# Side-chain changes in a minibinder against a PASTA domain-containing protein

A phenylalanine sits on a strand of the target, a PASTA domain-containing protein from Nocardioides, in a site that mixes hydrophobic and charged side chains.

Target sequence: MSKGPELVEVPGVRAQGVDAARAQLESLGFVVQVENISDYLGLGYVFRTDPGAGELVPKGSTITLFLV

Starting minibinder, 77 residues: SEEEIRRLSALIVYYIRRYSNVIDRKEEVLRERRRRGGEDSEEDRRILRALERELRALRRIIYALQRLLDEAKAAEQ

Here is the predicted structure of the unmutated complex.
């Protein structure tokens, strides 16, 4: 049986600007999607990620950034 | 000044984190209400109103800080 995929920890990027957060996550091999929340501020700071900071997920997983 | 830009940026980060925490609390209240079958209660409404007031106050602070930061950056040209 194979061991399963390489797991990578999702870094904490809360309160970073979207461009910086995307660059950091992509450097770790993640695919990044961007969404806004219902209380959108229009400023582009990261409020949350899904999967969240500290979670172990397969390399290449999609991380969704929620912005304010 | 560079010092002013640093201080304003740090304040914005601080208030963005607070804003995020209030959203987390609001979503927790809503998630718990859904778990109970979705019935609206006076306690839930009171809590949500307080959280929404907090979000509005934080929004105003964040926008004011962002404007001051933009002005400070423009003055450094």
């Amino acid at each position: 049986m194979s061991k399963g995929p390489e797991l990578v920890e999702v870094p904490g990027v809360r309160a970073q600007g979207v461009d910086a957060a995307r660059a950091q996550l992509e450097s770790l091999g993640f695919v990044v999607q961007v969404e806004n929340i219902s209380d959108y501020l229009g400023l582009g700071y990261v409020f949350r990620t899904d999967p969240g900071a500290g979670e172990l997920v397969p390399k290449g997983s999609t991380i969704t950034l929620f912005l304010v | 000044s560079e010092e002013e830009i640093r201080r304003l940026s740090a304040l914005i980060v601080y208030y963005i984190r607070r804003y995020s925490n209030v959203i987390d609390r609001k979503e927790e209240v809503l998630r718990e209400r859904r778990r109970r079958g979705g019935e609206d209660s006076e306690e839930d409404r009171r809590i949500l109103r307080a959280l929404e007031r907090e979000l509005r106050a934080l929004r105003r602070i964040i926008y004011a800080l962002q404007r001051l930061l933009d002005e400070a950056k423009a003055a450094e040209q």

All structures and outcomes described here were computed, and none was tested by experiment.

The target's site comprised Tyr45, Val46, Phe47, Arg48 and Val68 on strands, and Arg14, Ala15, Ile37, Asp39, Tyr40, Leu41 and Leu43 in loops. The binder faced it with two helices. Each variant was made from the working design, meaning the best binder so far, and compared with it.

## Y19L, E27M and Y63D

Tyr19 on helix 1 and Tyr63 on helix 2 hydrogen-bonded to the target backbone at Asp39 and Leu41, respectively, while Glu27 paired with target Arg48. Due to these changes, the predicted interaction was undermined. No reliable pose emerged, though removing three polar anchors was a plausible cause.

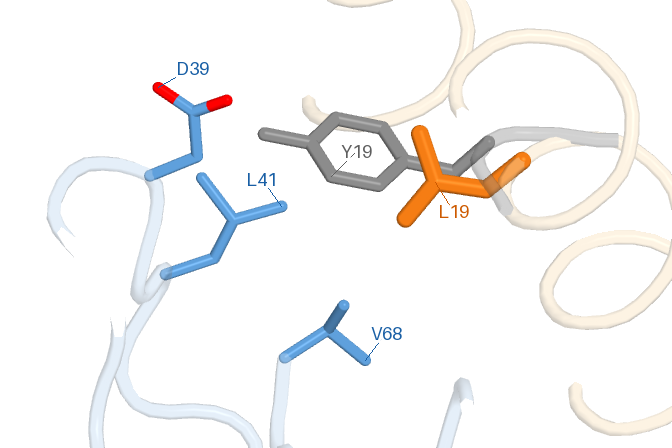
Y19L beside target Asp39, Leu41 and Val68, with the old side chain gray, the new one orange and target residues blue. Dashes in these pictures mark polar contacts in a single prediction; only those that persist from model to model count as bonds in the text.

## S20M

Ser20, on helix 1, lay against target Arg14 and Phe47. Once it became methionine, the binder was predicted to grip far more tightly, and this became the working design. Met20 also reached target Ala15 and Val68, suggesting that it filled hydrophobic space serine had left empty.

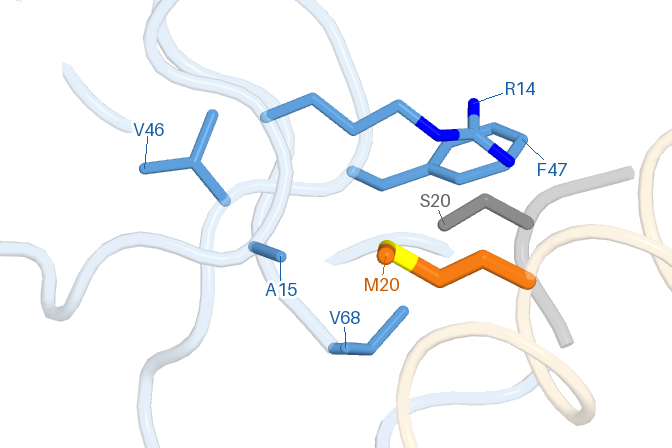
S20M among target Arg14, Ala15, Phe47 and Val68.

## M20W

Tryptophan replaced the methionine nestled among target Arg14, Ala15, Phe47 and Val68. With it present, the modelled hold loosened greatly. The binder could not be placed with confidence, perhaps because the rigid double ring was too large for this space.

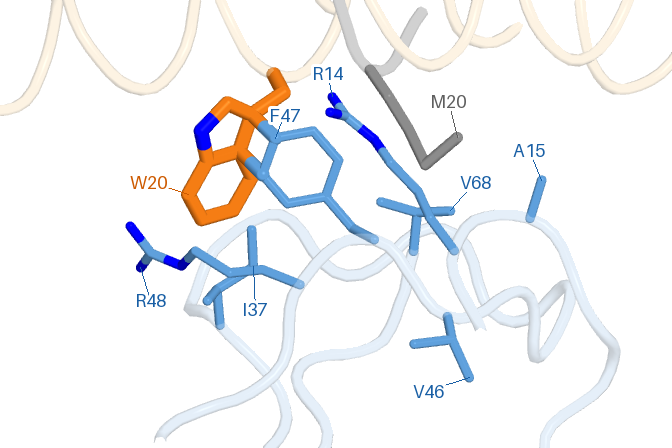
M20W among target Arg14, Ala15, Phe47 and Val68.

## I16L, I23K and Y63M

On helix 1, Ile16 touched target Tyr45, and Ile23 touched Ile37, Asp39 and Phe47; Tyr63 held target Leu41. Predicted engagement by this variant waned sharply. Leu16 kept its contact, but Lys23 lost Asp39 and Met63 only grazed Leu41. Binder Tyr19 and Lys26 also released Asp39, so poorer anchoring of that loop was the likely cost.

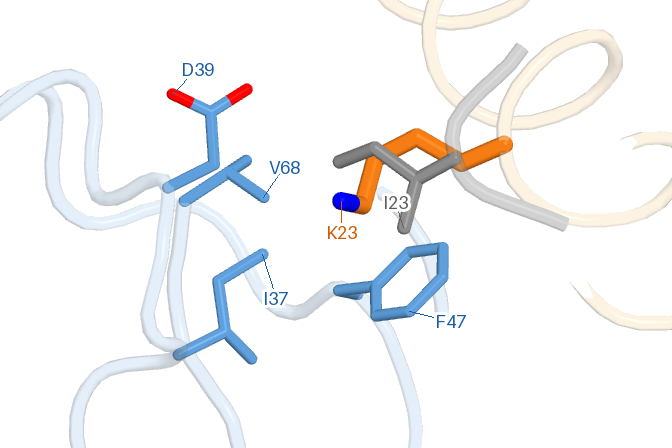
I23K near target Ile37, Asp39 and Phe47.

## D24N

Asp24, on helix 1, formed a salt bridge with target Arg14. The computed binding outlook for asparagine was negative. Asn24 rested on target Phe47 without the bridge, and since the two side chains are similar in size, the charge probably mattered.

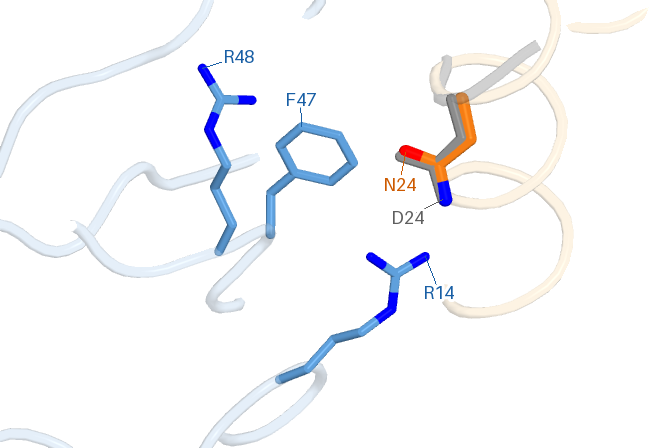
D24N near target Arg14, Phe47 and Arg48.

## I12V, V13D and I16V

On helix 1, Ile12 and Val13 brushed target Tyr45, while Ile16 packed against it. Carrying these changes, the binder was predicted to be stronger, and all three entered the working design. Asp13 hydrogen-bonded to Tyr45, Val12 stayed peripheral, and Val16 and binder Ile62 gained contact with target Leu41. Either the bond or the packing could have helped.

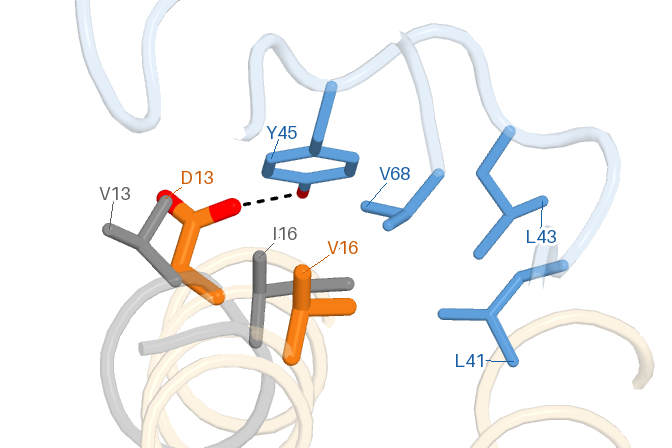
I16V and V13D near target Leu41, Leu43 and Tyr45.

## N21S, I23V and L55P

Asn21 on helix 1 hydrogen-bonded to target Arg14, Ile23 met target Ile37, Asp39 and Phe47, and Leu55 on helix 2 skimmed Asp39. These changes severely undermined the modelled interaction. Ser21 lost the bond, Val23 lost Ile37, and Pro55 made no lasting contact. Proline may also have distorted its helix.

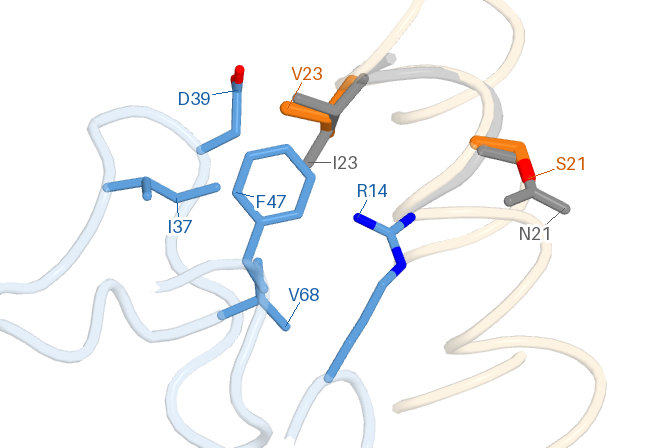
I23V and N21S near target Arg14, Ile37, Asp39 and Phe47.

## V12M, L55M and R59I

Val12 and Leu55 scarcely met the target, whereas Arg59 on helix 2 bonded to the backbone of target Tyr40 and leaned on Leu41. Once all three were changed, the predicted grip was far looser. Met12 remained marginal, Met55 met target Asp39, and Ile59 kept Leu41. Losing the hydrogen bonds from Arg59 and binder Asp13 probably outweighed the added packing.

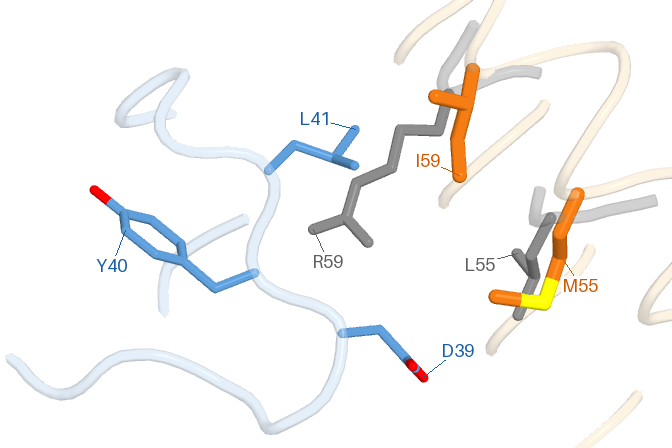
R59I and L55M beside target Asp39, Tyr40 and Leu41.

## R17G, D24Y and R59F

Arg17 on helix 1 touched target Ala15, Asp24 paired with target Arg14, and Arg59 bonded to target Tyr40. With the replacements present, the computed hold slackened greatly, and no dependable pose was found. Lost polar bonds and a helix-destabilizing glycine were both possible causes.

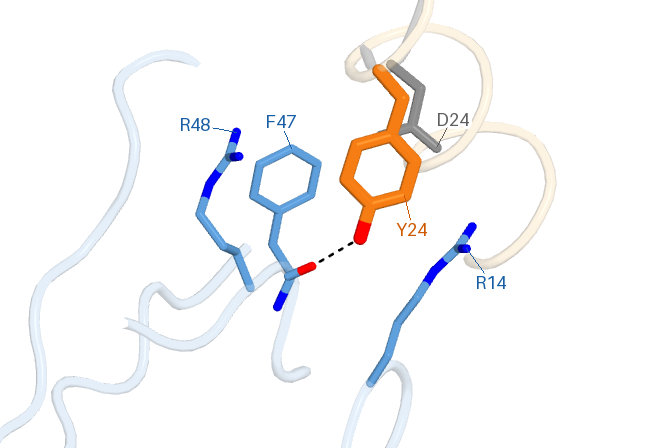
D24Y near target Arg14, Phe47 and Arg48.

## M20I, I23V and E27N

Met20, Ile23 and Glu27 all lay against target Phe47, with Glu27 also bridging to Arg48. This variant's predicted engagement waned. Ile20 kept methionine's partners, but Val23 lost target Ile37 and Asn27 only grazed Phe47. The missing salt bridge may have contributed.

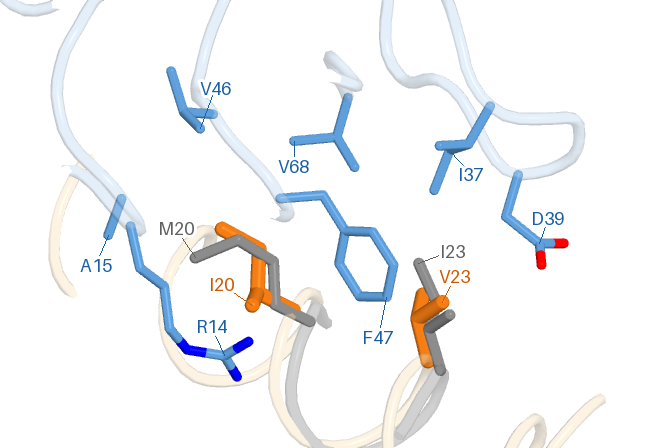
M20I and I23V among target Arg14, Ile37, Phe47 and Val68.

## Y19F

Tyr19 rested on target Asp39 and Leu41 and hydrogen-bonded to the Asp39 backbone. The predicted binding outlook without its hydroxyl was neutral, and the working design kept tyrosine. Phe19 preserved both packing contacts, suggesting that the bond was dispensable.

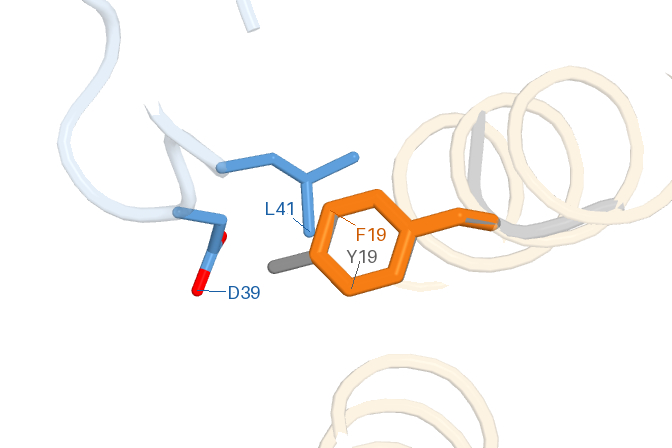
Y19F beside target Asp39 and Leu41.

## Y19Q, D24N and R59H

Tyr19 and Arg59 held the target loop from Asp39 to Leu41, and Asp24 paired with target Arg14. Carrying these changes, the binder was expected to be far weaker. No trustworthy pose was available to explain this, although D24N had already been unfavorable alone.

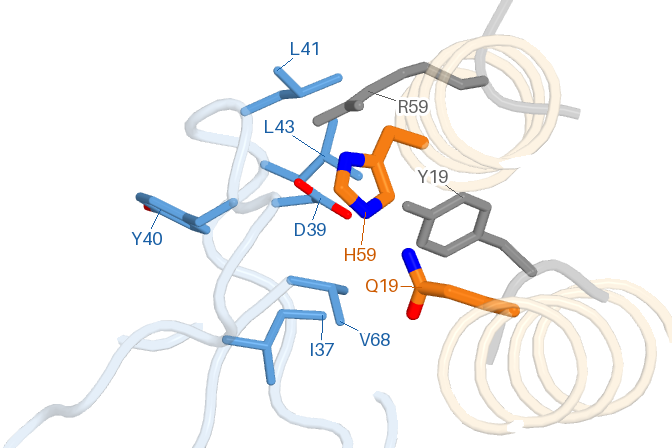
Y19Q and R59H near target Asp39, Tyr40 and Leu41.

## D13T, N21Y and R59F

Asp13, Asn21 and Arg59 hydrogen-bonded to target Tyr45, Arg14 and Tyr40, respectively. Owing to their replacement, the predicted interaction was badly undermined. Phe59 still touched target Leu41, but all three bonds vanished, as did that of binder Tyr19. Packing apparently could not compensate.

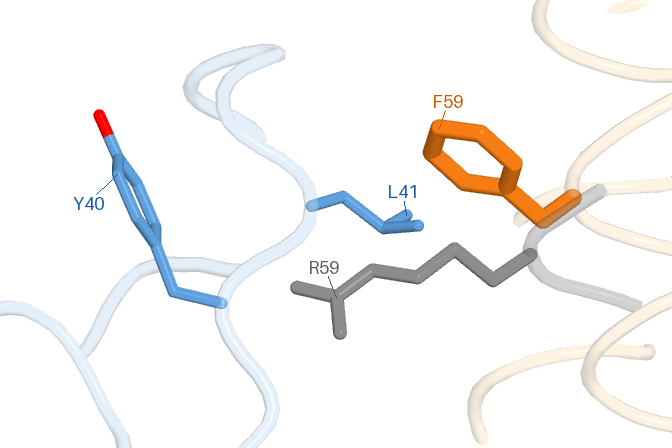
R59F beside target Tyr40 and Leu41.

## V16M, N21L and D24S

Val16 sat against target Leu41 and Tyr45, while Asn21 and Asp24 held target Arg14. Once these were changed, the modelled grip was much looser. The pose was uncertain, but depriving Arg14 of both polar partners was a likely factor.

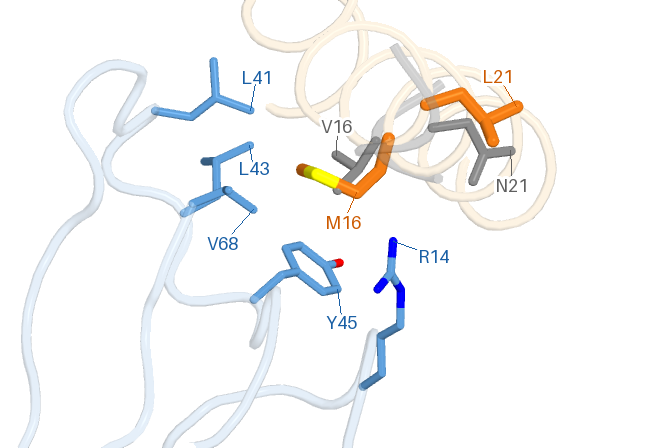
V16M and N21L near target Arg14, Leu41 and Tyr45.

## I23W

Ile23 fitted against target Ile37, Asp39 and Phe47. With tryptophan there, the predicted hold loosened markedly. Trp23 touched the same residues, but binder Lys26 lost its salt bridge to Asp39, and Val16 lost target Leu41. The extra bulk probably displaced its neighbors.

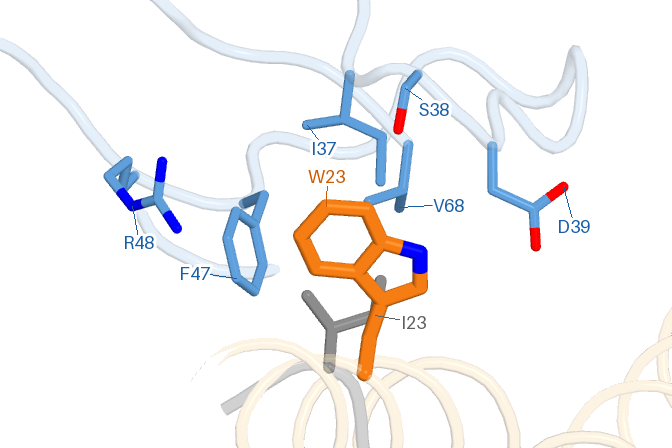
I23W among target Ile37, Asp39 and Phe47.

## R18V, Y19F and I23V

Arg18 on helix 1 had no stable target contact; Tyr19 met target Asp39 and Leu41, and Ile23 met Ile37, Asp39 and Phe47. Predicted engagement intensified, and this variant became the working design. Val18 made no steady contact either, Phe19 kept its packing, and Val23 retained Ile37 and Phe47. These contacts did not explain the gain, and no single change could be credited.

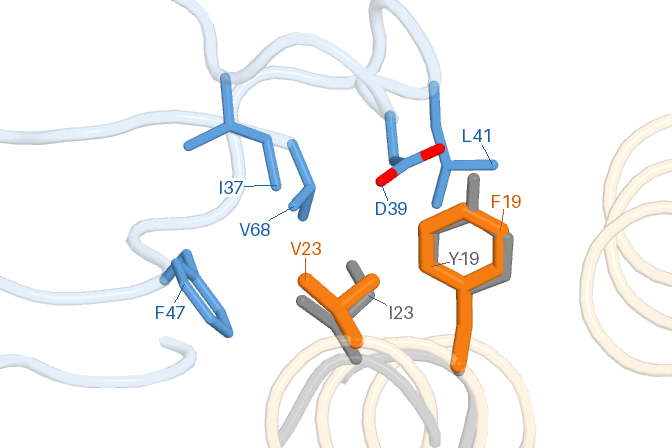
I23V and Y19F near target Ile37, Asp39, Leu41 and Phe47.

## N21V, I62L and Q66I

Asn21 bonded to target Arg14, while Ile62 and Gln66 on helix 2 touched target Leu41 and Leu43, respectively. Carrying these changes, the binder was predicted to be weaker. Leu62 and Ile66 kept those partners, but Val21 lost the bond, and binder Val16 and Tyr63 stopped packing against Leu41. Either loss may have mattered.

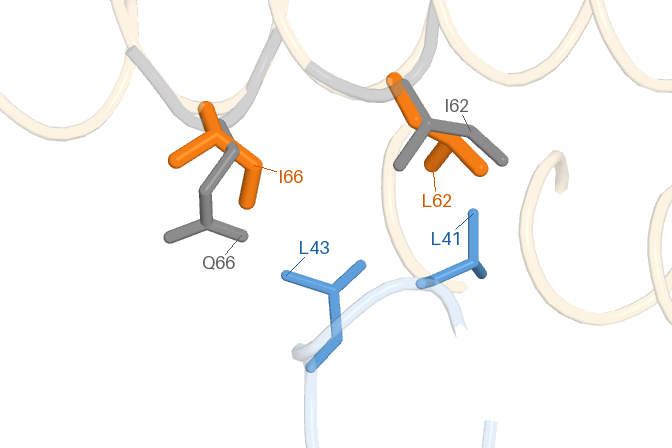
I62L and Q66I beside target Leu41 and Leu43.

## The final design

The best design carried I12V, V13D, I16V, R18V, Y19F, S20M and I23V. It was predicted to bind far better than the start, with a confidently modelled interface.

Final sequence: SEEEIRRLSALVDYYVRVFMNVVDRKEEVLRERRRRGGEDSEEDRRILRALERELRALRRIIYALQRLLDEAKAAEQ

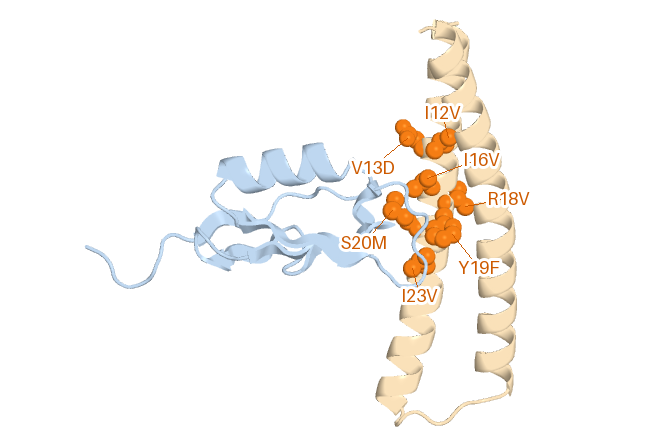
The final complex, with the target pale blue, the binder pale orange and side chains that differ from the start as orange spheres.

## What this target wants from a binder

The predictions favored well-sized hydrophobic side chains around target Phe47, most clearly methionine at binder position 20, with valine or isoleucine at 23. Tryptophan at either position was strongly disfavored. Target Leu41 was covered by Val16, Ile62, Tyr63 and an aromatic ring at 19, whose hydroxyl was optional.

Around this core, the predictions favored polar partners: Asn21 and Asp24 for target Arg14, Asp13 for Tyr45, Lys26 for Asp39, Glu27 for Arg48, and Arg59 and Tyr63 for the backbone of Tyr40 and Leu41. Of these, only Asp24 was tested alone, so the case for the others was less direct. Overall, the predictions argued against trading these bonds for hydrophobic bulk and, more tentatively, against putting proline or glycine in the helices.